# Design review: an antibody Fv against a Thermotogae putative sterol carrier protein

The binder covers a patch of strands and loops, plus one side of a nearby helix, on a putative sterol carrier protein from Thermotogae. This surface mixes hydrophobic side chains with charged ones.

Target sequence: MTLKDALEKIGNLNPETLEGIEGCFSFRINDGDPEEFAVVIASGRAEILLNGEKSDCLVETDIETFRDVLEGSISPLSAFMSGRIKISGDLSHAMKLSKLLGGV

Starting Fv: VH: QVQLVQSGAEVKKPGASVKVSCKASGYPFDFHESSWVRQAPGQGIEWMGWIYPAIDRTNYAQKVQGRVTMTTDRSTSTAYMDLRSLRSDDTAVYYCARIPGERYISSQGYDPEDVWGQGTTVTVSS VL: DVVMTQSPLSLPVTLGQPASISCRSSQSLDYWEGNNLLNWFQQRPGQSPRRLIYKASNRASGVPDRFSGSGSGTDFTLKISRVEAEDVGFYYCMQTVQGSYTFGGGTKVEIK

Predicted starting complex, target first:
């Protein structure tokens, strides 16, 4: 699964998966193309912005970990606990990130 | 039908403020930048800034930084541009616009069509 | 800010002849997947602007095929293959690669 494919799947998440989630979740994928993007969630929609806007929550990882999480090979929590994902900013969004990333 | 409808013409004195409204219809307002530009008489087009309603994010041109505030009312799909400390060289026609960029938006569809308001003439004179 | 420089500033043309407008940016407009985020706008007298070209070379909906855009990086061109009377007006390039957008100074096209 390419990063472009992953971003398209995130943008197509159904409203039920997005229920209870609003905010801007920035991603820095150190070996990705794009290397930075944000997922904006509002009004039951997820949209991808391709510049590194400041956000409620910043997720830093690599493409392998990002792919593994989206494919279900590792849970978002396990990736965070093992240090494969670094989360900074408003950590109250951590469970929302798990739901978002796990729903792909 | 996709459209932007702006508030009417304004005449102001130097030092006053003006707030121009721009009501959007026919597209998902929350997920599109609303840009503001202006054009002084006999001059070119000058970009002033944009606002992205879903995350209340703004970017202002350096020339107007500190004097402009852009806001939205998401419930009415209306953008506002408030320009303070008016000077005579702020006399212009002010436009709001949706100018879709290559900022990747989900498979909800990329609509490359730009949409412009009719313009609002602001005259600043003593 | 990215500076956008247009030439010529005034372009008198004969009906049915080609016209060419140049736009140069102070920084590369190359973006994700090799797209160049350069737009061309037309403003007819007394009207709001409208976009002719996006991503350097894509015609917007309803734009006649006599309009074409080309270029990459910092150098871009708008061409009108055969100028018609309704093509009179001002033309502007605009970059959207940076969060702070900028227009070129404009080119006046007129029939001589």
């Amino acid at each position: 699964m390419t990063l472009k494919d992953a971003l398209e799947k995130i943008g197509n998440l159904n409203p039920e998966t997005l229920e209870g989630i609003e905010g801007c979740f920035s991603f820095r994928i150190n070996d990705g193309d794009p290397e930075e993007f944000a997922v904006v969630i509002a009004s039951g929609r997820a949209e991808i912005l391709l510049n590194g806007e400041k956000s409620d929550c910043l997720v830093e990882t690599d493409i392998e970990t990002f792919r593994d999480v989206l494919e279900g090979s590792i849970s978002p929590l396990s990736a965070f606990m093992s240090g494969r994902i670094k989360i900074s900013g408003d950590l109250s969004h951590a469970m929302k990130l798990s739901k978002l990333l796990g729903g792909v | 039908q996709v459209q932007l409808v702006q508030s009417g013409a304004e005449v102001k004195k130097p030092g006053a403020s003006v707030k121009v409204s721009c009501k959007a219809s026919g597209y998902p307002f929350d997920f599109h930048e609303s840009s503001w530009v202006r054009q002084a008489p006999g001059q070119g087009i000058e970009w002033m800034g944009w606002i992205y309603p879903a995350i209340d994010r703004t970017n202002y041109a350096q020339k107007v930084q500190g004097r402009v505030t852009m806001t939205t009312d998401r419930s009415t799909s209306t953008a506002y541009m408030d320009l303070r400390s008016l000077r005579s060289d702020d006399t212009a026609v002010y436009y709001c616009a949706r100018i879709p960029g290559e900022r990747y938006i989900s498979s909800q569809g990329y609509d490359p069509e730009d949409v412009w308001g009719q313009g609002t003439t602001v005259t600043v004179s003593s | 800010d990215v500076v956008m420089t247009q030439s010529p500033l005034s372009l008198p043309v004969t009906l049915g002849q080609p016209a060419s407008i140049s736009c140069r940016s102070s920084q590369s407009l190359d973006y994700w997947e090799g797209n160049n985020l350069l737009n061309w706008f037309q403003q007819r007298p007394g009207q709001s602007p409208r976009r002719l070209i996006y991503k350097a070379s894509n015609r917007a909906s309803g734009v006649p095929d006599r309009f074409s855009g080309s270029g990459s990086g910092t150098d871009f061109t708008l061409k009108i293959s055969r100028v018609e009377a309704e093509d009179v007006g001002f033309y502007y390039c605009m970059q959207t690669v940076q969060g702070s957008y900028t227009f070129g100074g404009g080119t006046k096209v007129e029939i001589k």

Numbering is sequential along each chain and follows no antibody scheme. All structures and binding outcomes here are computed predictions, not measurements. Each trial is compared with its parent, the best design so far.

## 1. Heavy Y104R/I105F

Against the target, heavy Y104R/I105F is predicted to perform better than the starting design, and it becomes the parent. Both old CDR-H3 residues only graze the surface. Heavy Arg104 now forms a salt bridge with target Glu47. Heavy Phe105 settles between helix and strand against target Lys4, Leu7, Glu8, Ile48 and Leu50, with a backbone hydrogen bond to Ile48. Charge pairing and burial of the ring could each contribute.

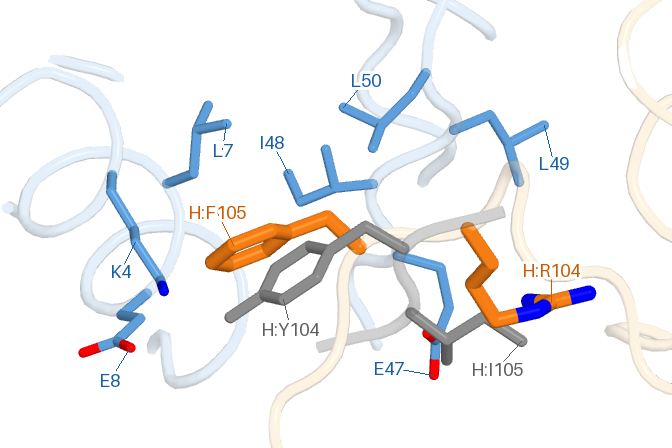
Heavy Y104R/I105F near target Leu7, Glu47, Ile48 and Leu50, with old side chains gray, new ones orange and target residues blue. Dashes in these pictures mark polar contacts in a single prediction; some don't hold up in repeat predictions, and the text doesn't count them.

## 2. Heavy P28F/S34T with light Y31F

Heavy P28F/S34T with light Y31F makes the modelled binder stickier, and all are carried forward. Heavy Phe28 lies against target Ser43 and Arg45, where proline only brushes Arg45, and heavy Phe31 gains target Ala46. Light Phe31 keeps its packing against target Leu50 but gives up tyrosine's hydrogen bond to that backbone. Heavy position 34 has no lasting contact either way. Broader CDR-H1 packing is a plausible source of the gain.

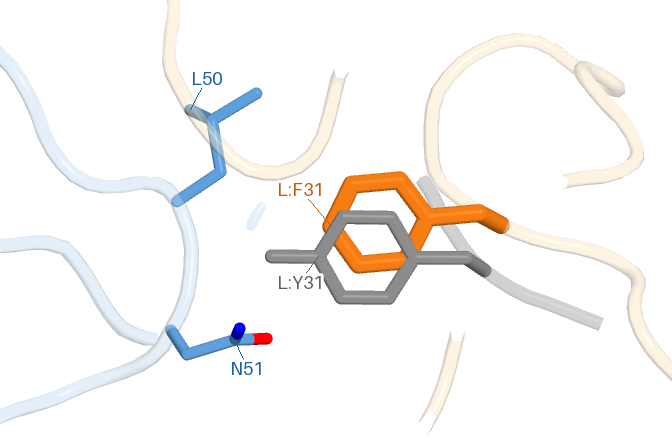
Light Y31F beside target Leu50 and Asn51.

## 3. Heavy F28I/Y52N/S107L

The bottom line on heavy F28I/Y52N/S107L is far poorer predicted binding. In the parent, heavy Phe28 meets target Ser43 and Arg45, heavy Tyr52 covers target Val40 and Leu49, and heavy Ser107 touches target Glu8. The variant cannot be placed reliably, so lost aromatic packing is only a possible cause.

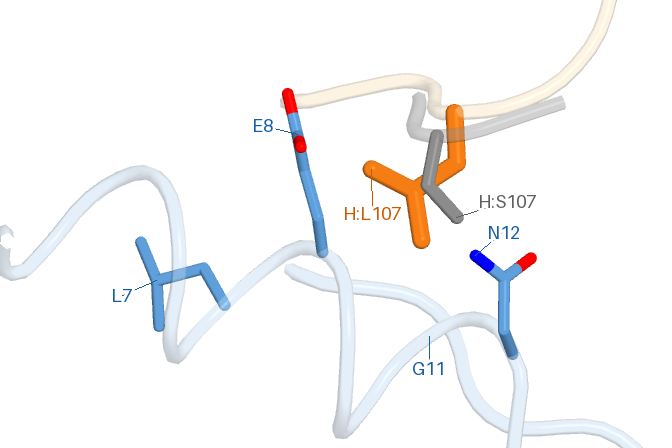
Heavy S107L with target Leu7, Glu8, Gly11 and Asn12.

## 4. Heavy F31N/R104H

The heavy F31N/R104H variant is expected to engage the target much less strongly than the parent. Heavy Asn31 hydrogen-bonds to the backbone of target Ala42 but loses the ring's contacts with Val40, Arg45 and Ala46. Heavy His104 trades the salt bridge to target Glu47 for packing against Leu49. The new contacts, including a hydrogen bond from heavy Asp30 to target Ser43, apparently cannot compensate.

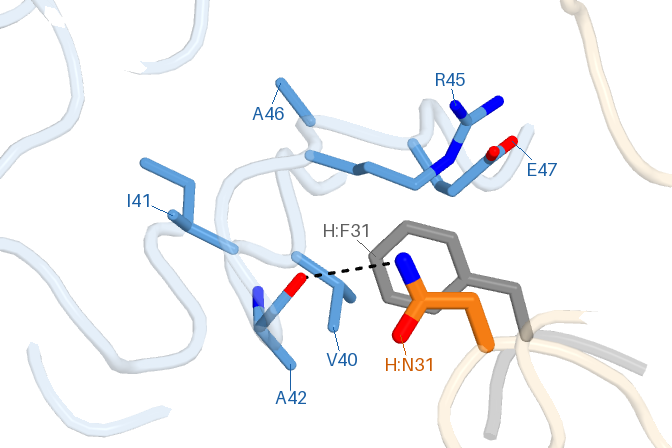
Heavy F31N among target Val40, Ala42, Arg45 and Glu47.

## 5. Heavy Y52I/R57K/F105S

Engineered into the parent, heavy Y52I/R57K/F105S greatly loosens predicted binding. It removes the rings covering target Val40 and Leu49 and the site around Leu7 and Ile48. It also replaces the arginine that pairs with target Glu53. No dependable bound structure emerges, though serine seems too small to fill the space of heavy Phe105.

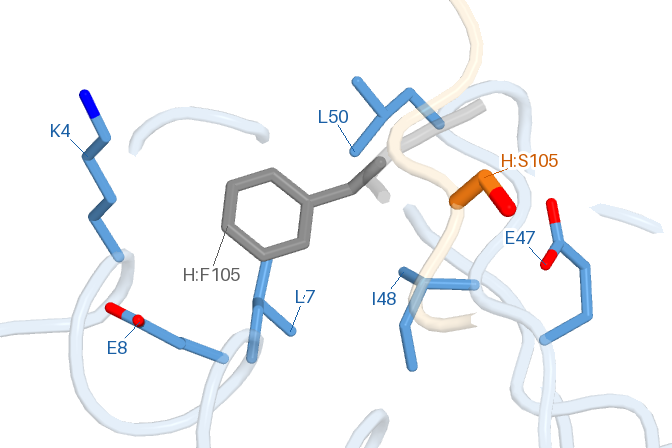
Heavy F105S, laid onto the parent's pose, with target Lys4, Leu7, Glu8, Ile48 and Leu50.

## 6. Heavy R103K/S107I

Taken together, heavy R103K/S107I appears binding-neutral in the prediction, so the parent stays. Heavy Lys103 keeps the backbone hydrogen bond to target Leu50 but loses Asn51. Heavy Ile107 touches target Gly11 in place of Glu8, and light Glu33 stops packing against target Lys4. These shifts seem either minor or mutually offsetting.

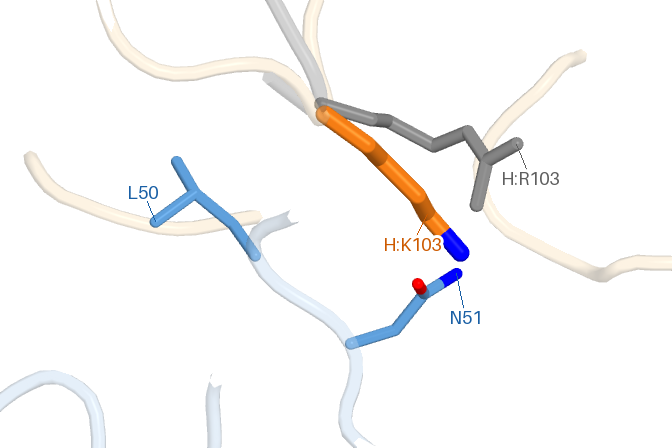
Heavy R103K beside target Leu50 and Asn51.

## 7. Heavy R104Y with light F31Y

Heavy R104Y with light F31Y is predicted to perform worse than the parent. Both mutations restore starting residues. Heavy Tyr104 rests on target Leu49 without the Glu47 salt bridge, while light Tyr31 regains its hydrogen bond to the target Leu50 backbone. Heavy Phe31 and Tyr52 lose target Ala46 and Val40, respectively. The restored bond seems not to repay these losses.

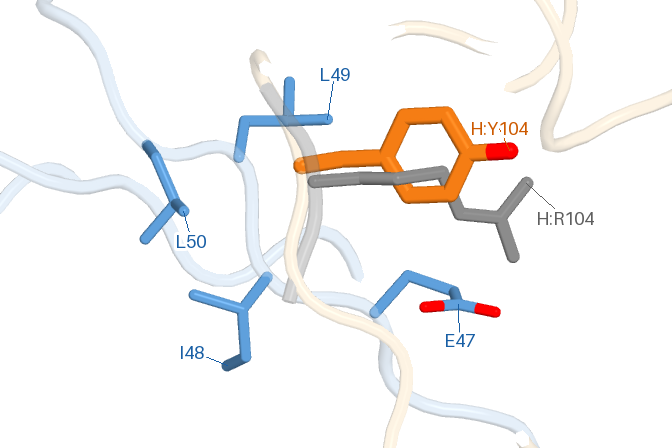
Heavy R104Y along target Glu47, Ile48, Leu49 and Leu50.

## 8. Heavy I55Q/R103V

Heavy I55Q/R103V leaves the modelled binder less sticky. Heavy Gln55 still meets target Cys24 and Val40, but an amide probably suits that nonpolar patch less well than isoleucine. Heavy Val103 loses both the backbone bond to target Leu50 and contact with Asn51, perhaps because its branching alters the loop. Heavy Ser107 and Gln108 pick up target Asn12 and Arg45, respectively, without rescuing the design.

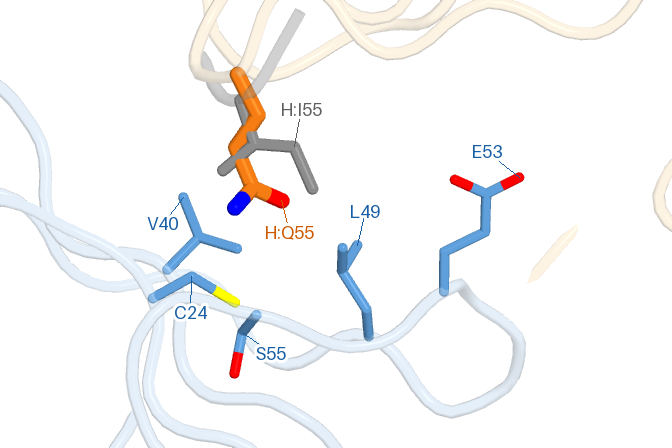
Heavy I55Q near target Cys24, Val40 and Leu49.

## 9. Heavy R103K/R104Q/S107V

For heavy R103K/R104Q/S107V, the verdict is essentially unchanged predicted binding, and the parent is retained. Heavy Lys103 preserves arginine's contacts. Heavy Gln104 exchanges the target Glu47 salt bridge for contact with Leu49, while heavy Val107 extends from target Glu8 to Gly11 and Asn12. Either the bridge is dispensable or the added helix packing offsets its loss.

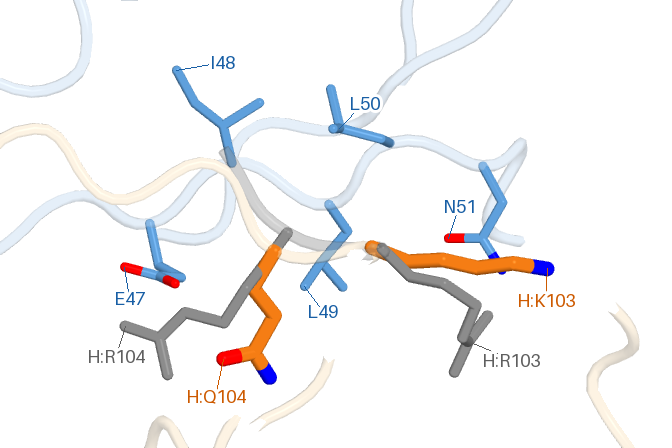
Heavy R103K/R104Q along target Glu47 through Asn51.

## 10. Heavy D30E with light E33S

The variant with heavy D30E and light E33S is computed to engage the target far more weakly than the parent. Heavy Glu30 hydrogen-bonds to target Ser43, which aspartate hardly reaches, but heavy Phe31 loses target Ala46. Light Ser33 gives up both packing and a salt bridge with target Lys4. That lost charge pair is a likely contributor, though it is not tested alone.

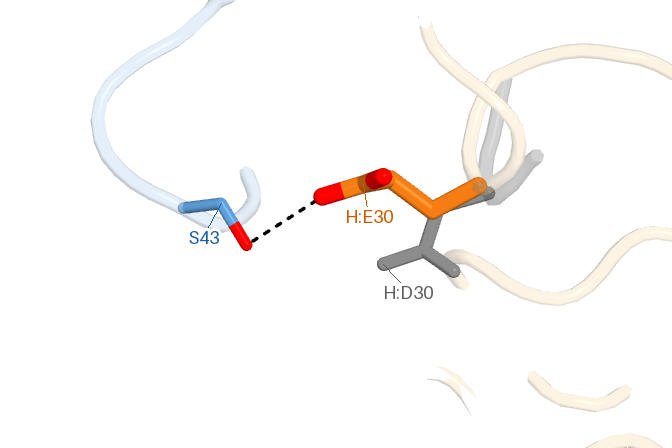
Heavy D30E beside target Ser43.

## 11. Heavy F31Y/E102P with light F31W

Built into the parent, heavy F31Y/E102P with light F31W sharply weakens predicted binding. The parent's heavy Phe31 fits against target Val40, Ala42 and their neighbours, and light Phe31 against target Leu50, while heavy Glu102 makes no steady contact. Larger rings might crowd these sites, or proline might distort CDR-H3, but the variant's placement is too uncertain to tell.

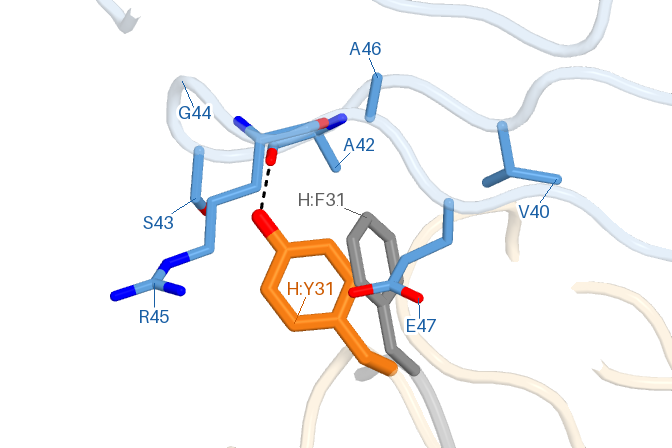
Heavy F31Y with target Val40, Ala42, Arg45 and Glu47.

## 12. Heavy R104K/F105Y with light E33T

As a set, heavy R104K/F105Y and light E33T appear to disfavor modelled binding. Heavy Tyr105 retains phenylalanine's contacts. Heavy Lys104 touches target Glu47 and Leu49 without forming a salt bridge. Light Thr33 loses the bridge to target Lys4, and light Trp32 also leaves that lysine. The contacts point more to lost charge pairing than to the added hydroxyl on the ring.

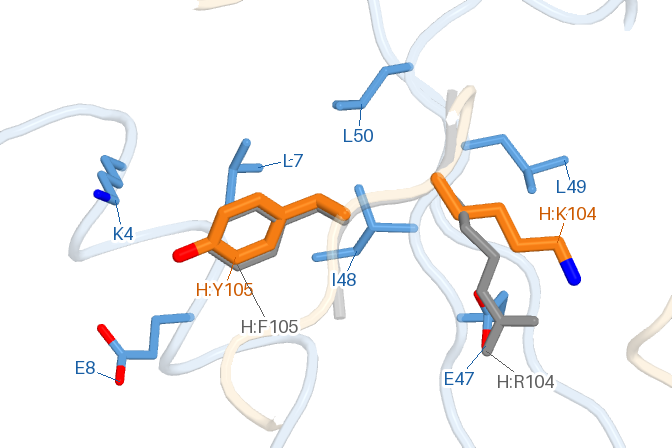
Heavy R104K/F105Y near target Lys4, Leu7, Glu47 and Ile48.

## 13. Heavy F31L/R57K

Heavy F31L/R57K is predicted to perform on par with the parent and is not carried forward. Heavy Leu31 keeps the ring's partners except target Ala46, suggesting that hydrophobic bulk matters more here than aromaticity. Heavy Lys57 holds the salt bridge with target Glu53 while dropping a hydrogen bond to the Lys54 backbone.

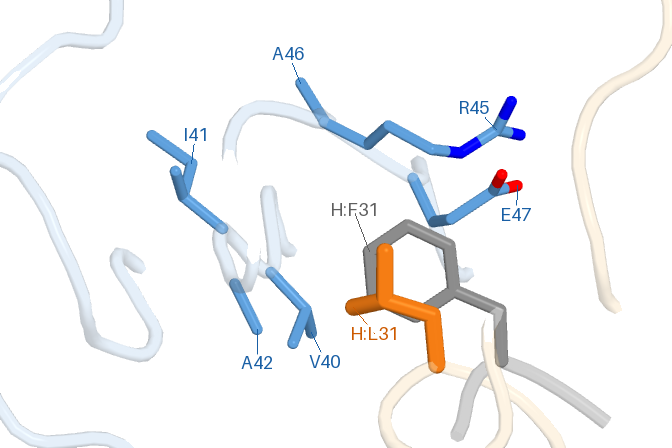
Heavy F31L among target Val40, Ala42, Arg45 and Glu47.

## 14. Heavy E102Q/R103K

Heavy E102Q/R103K renders the binder stickier in the prediction and becomes the parent. Heavy Lys103 keeps the backbone bond to target Leu50 and the packing against Asn51, and heavy position 102 still has no stable partner. Light Glu33 loses packing against target Lys4 but retains the salt bridge. The contacts do not explain the gain. Since R103K also occurs in neutral variants, removing the charge of heavy Glu102 may help, but E102Q is never isolated.

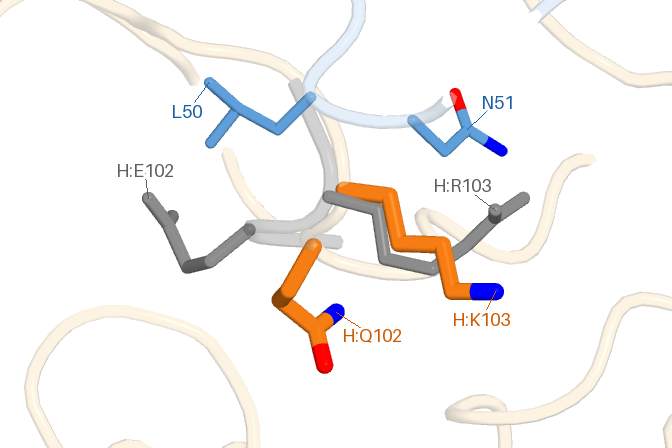
Heavy E102Q/R103K with target Leu50 and Asn51.

## 15. Heavy I55V with light F31Y

The net result of heavy I55V with light F31Y is poorer predicted binding. Heavy Val55 still touches target Cys24 and Val40, light Tyr31 adds its bond to the target Leu50 backbone, and light Glu33 again packs against target Lys4. No lost contact explains the decline. Valine may fill its site less completely, or the tyrosine hydroxyl may be costly to strip of water.

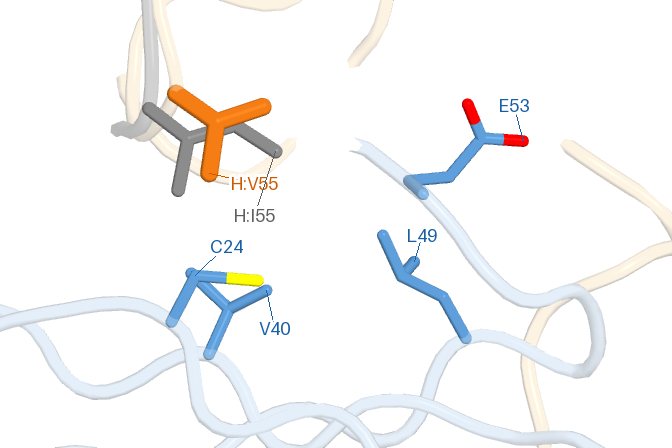
Heavy I55V near target Cys24, Val40, Leu49 and Glu53.

## 16. Heavy D30T/F31V

The heavy D30T/F31V variant is expected to hold the target less strongly than the parent. Heavy Val31 keeps target Ala42 and Glu47 but loses Val40, Arg45 and Ala46, probably for lack of reach. Heavy Thr30 hydrogen-bonds to target Ser43 as heavy Phe28 leaves it, and light Trp32 gains a bond to the target Asp33 backbone. Again, extra hydrogen bonds seem a poor exchange for packing.

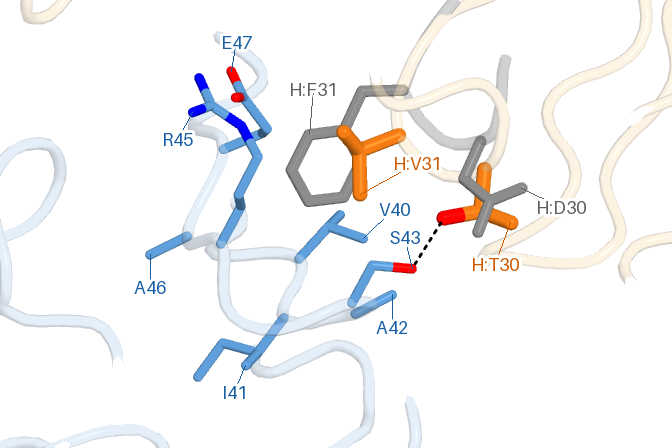
Heavy D30T/F31V with target Val40, Ala42, Ser43, Arg45 and Glu47.

## The resulting design and the target's preferences

The best design comes from trial 14 and carries heavy P28F/S34T/E102Q/R103K/Y104R/I105F with light Y31F. It is predicted to bind far better than the start, with moderate confidence in the modelled interface.

Final Fv: VH: QVQLVQSGAEVKKPGASVKVSCKASGYFFDFHETSWVRQAPGQGIEWMGWIYPAIDRTNYAQKVQGRVTMTTDRSTSTAYMDLRSLRSDDTAVYYCARIPGQKRFSSQGYDPEDVWGQGTTVTVSS VL: DVVMTQSPLSLPVTLGQPASISCRSSQSLDFWEGNNLLNWFQQRPGQSPRRLIYKASNRASGVPDRFSGSGSGTDFTLKISRVEAEDVGFYYCMQTVQGSYTFGGGTKVEIK

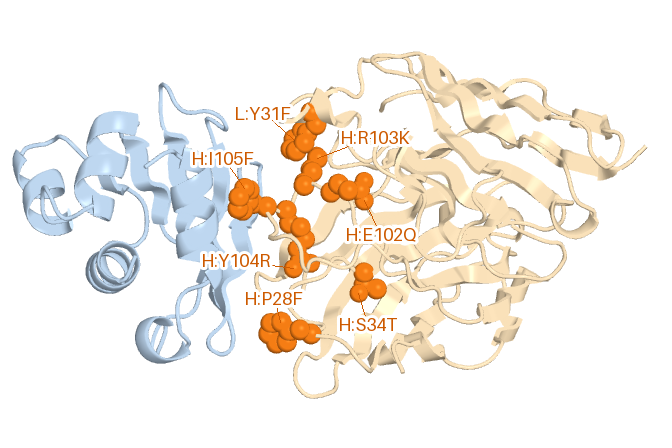
The final complex, with the target pale blue, the binder pale orange and side chains that differ from the start as orange spheres.

Because mutations come in groups, preferences at single positions are inferences. The predictions favor broad hydrophobic coverage: heavy Phe105 between the target's helix and Ile48, heavy Phe28 over target Arg45, and phenylalanine or leucine at heavy 31. Heavy Tyr52 and Ile55 cover the area around target Val40, while light Phe31 and Trp32 cover target Leu50.

They also favor complementary charges around this core: light Glu33 for target Lys4, arginine or lysine at heavy 57 for target Glu53, and heavy Arg104 for target Glu47, although glutamine is tolerated there in one combination. Lysine or arginine at heavy 103 preserves the backbone bond to target Leu50, and the best design pairs lysine with neutral heavy Gln102.

The predictions argue against removing the rings at heavy 28, 52 and 105, placing small or polar residues at heavy 31, using valine at heavy 103, neutralizing light 33, or trading hydrophobic packing for an extra hydrogen bond.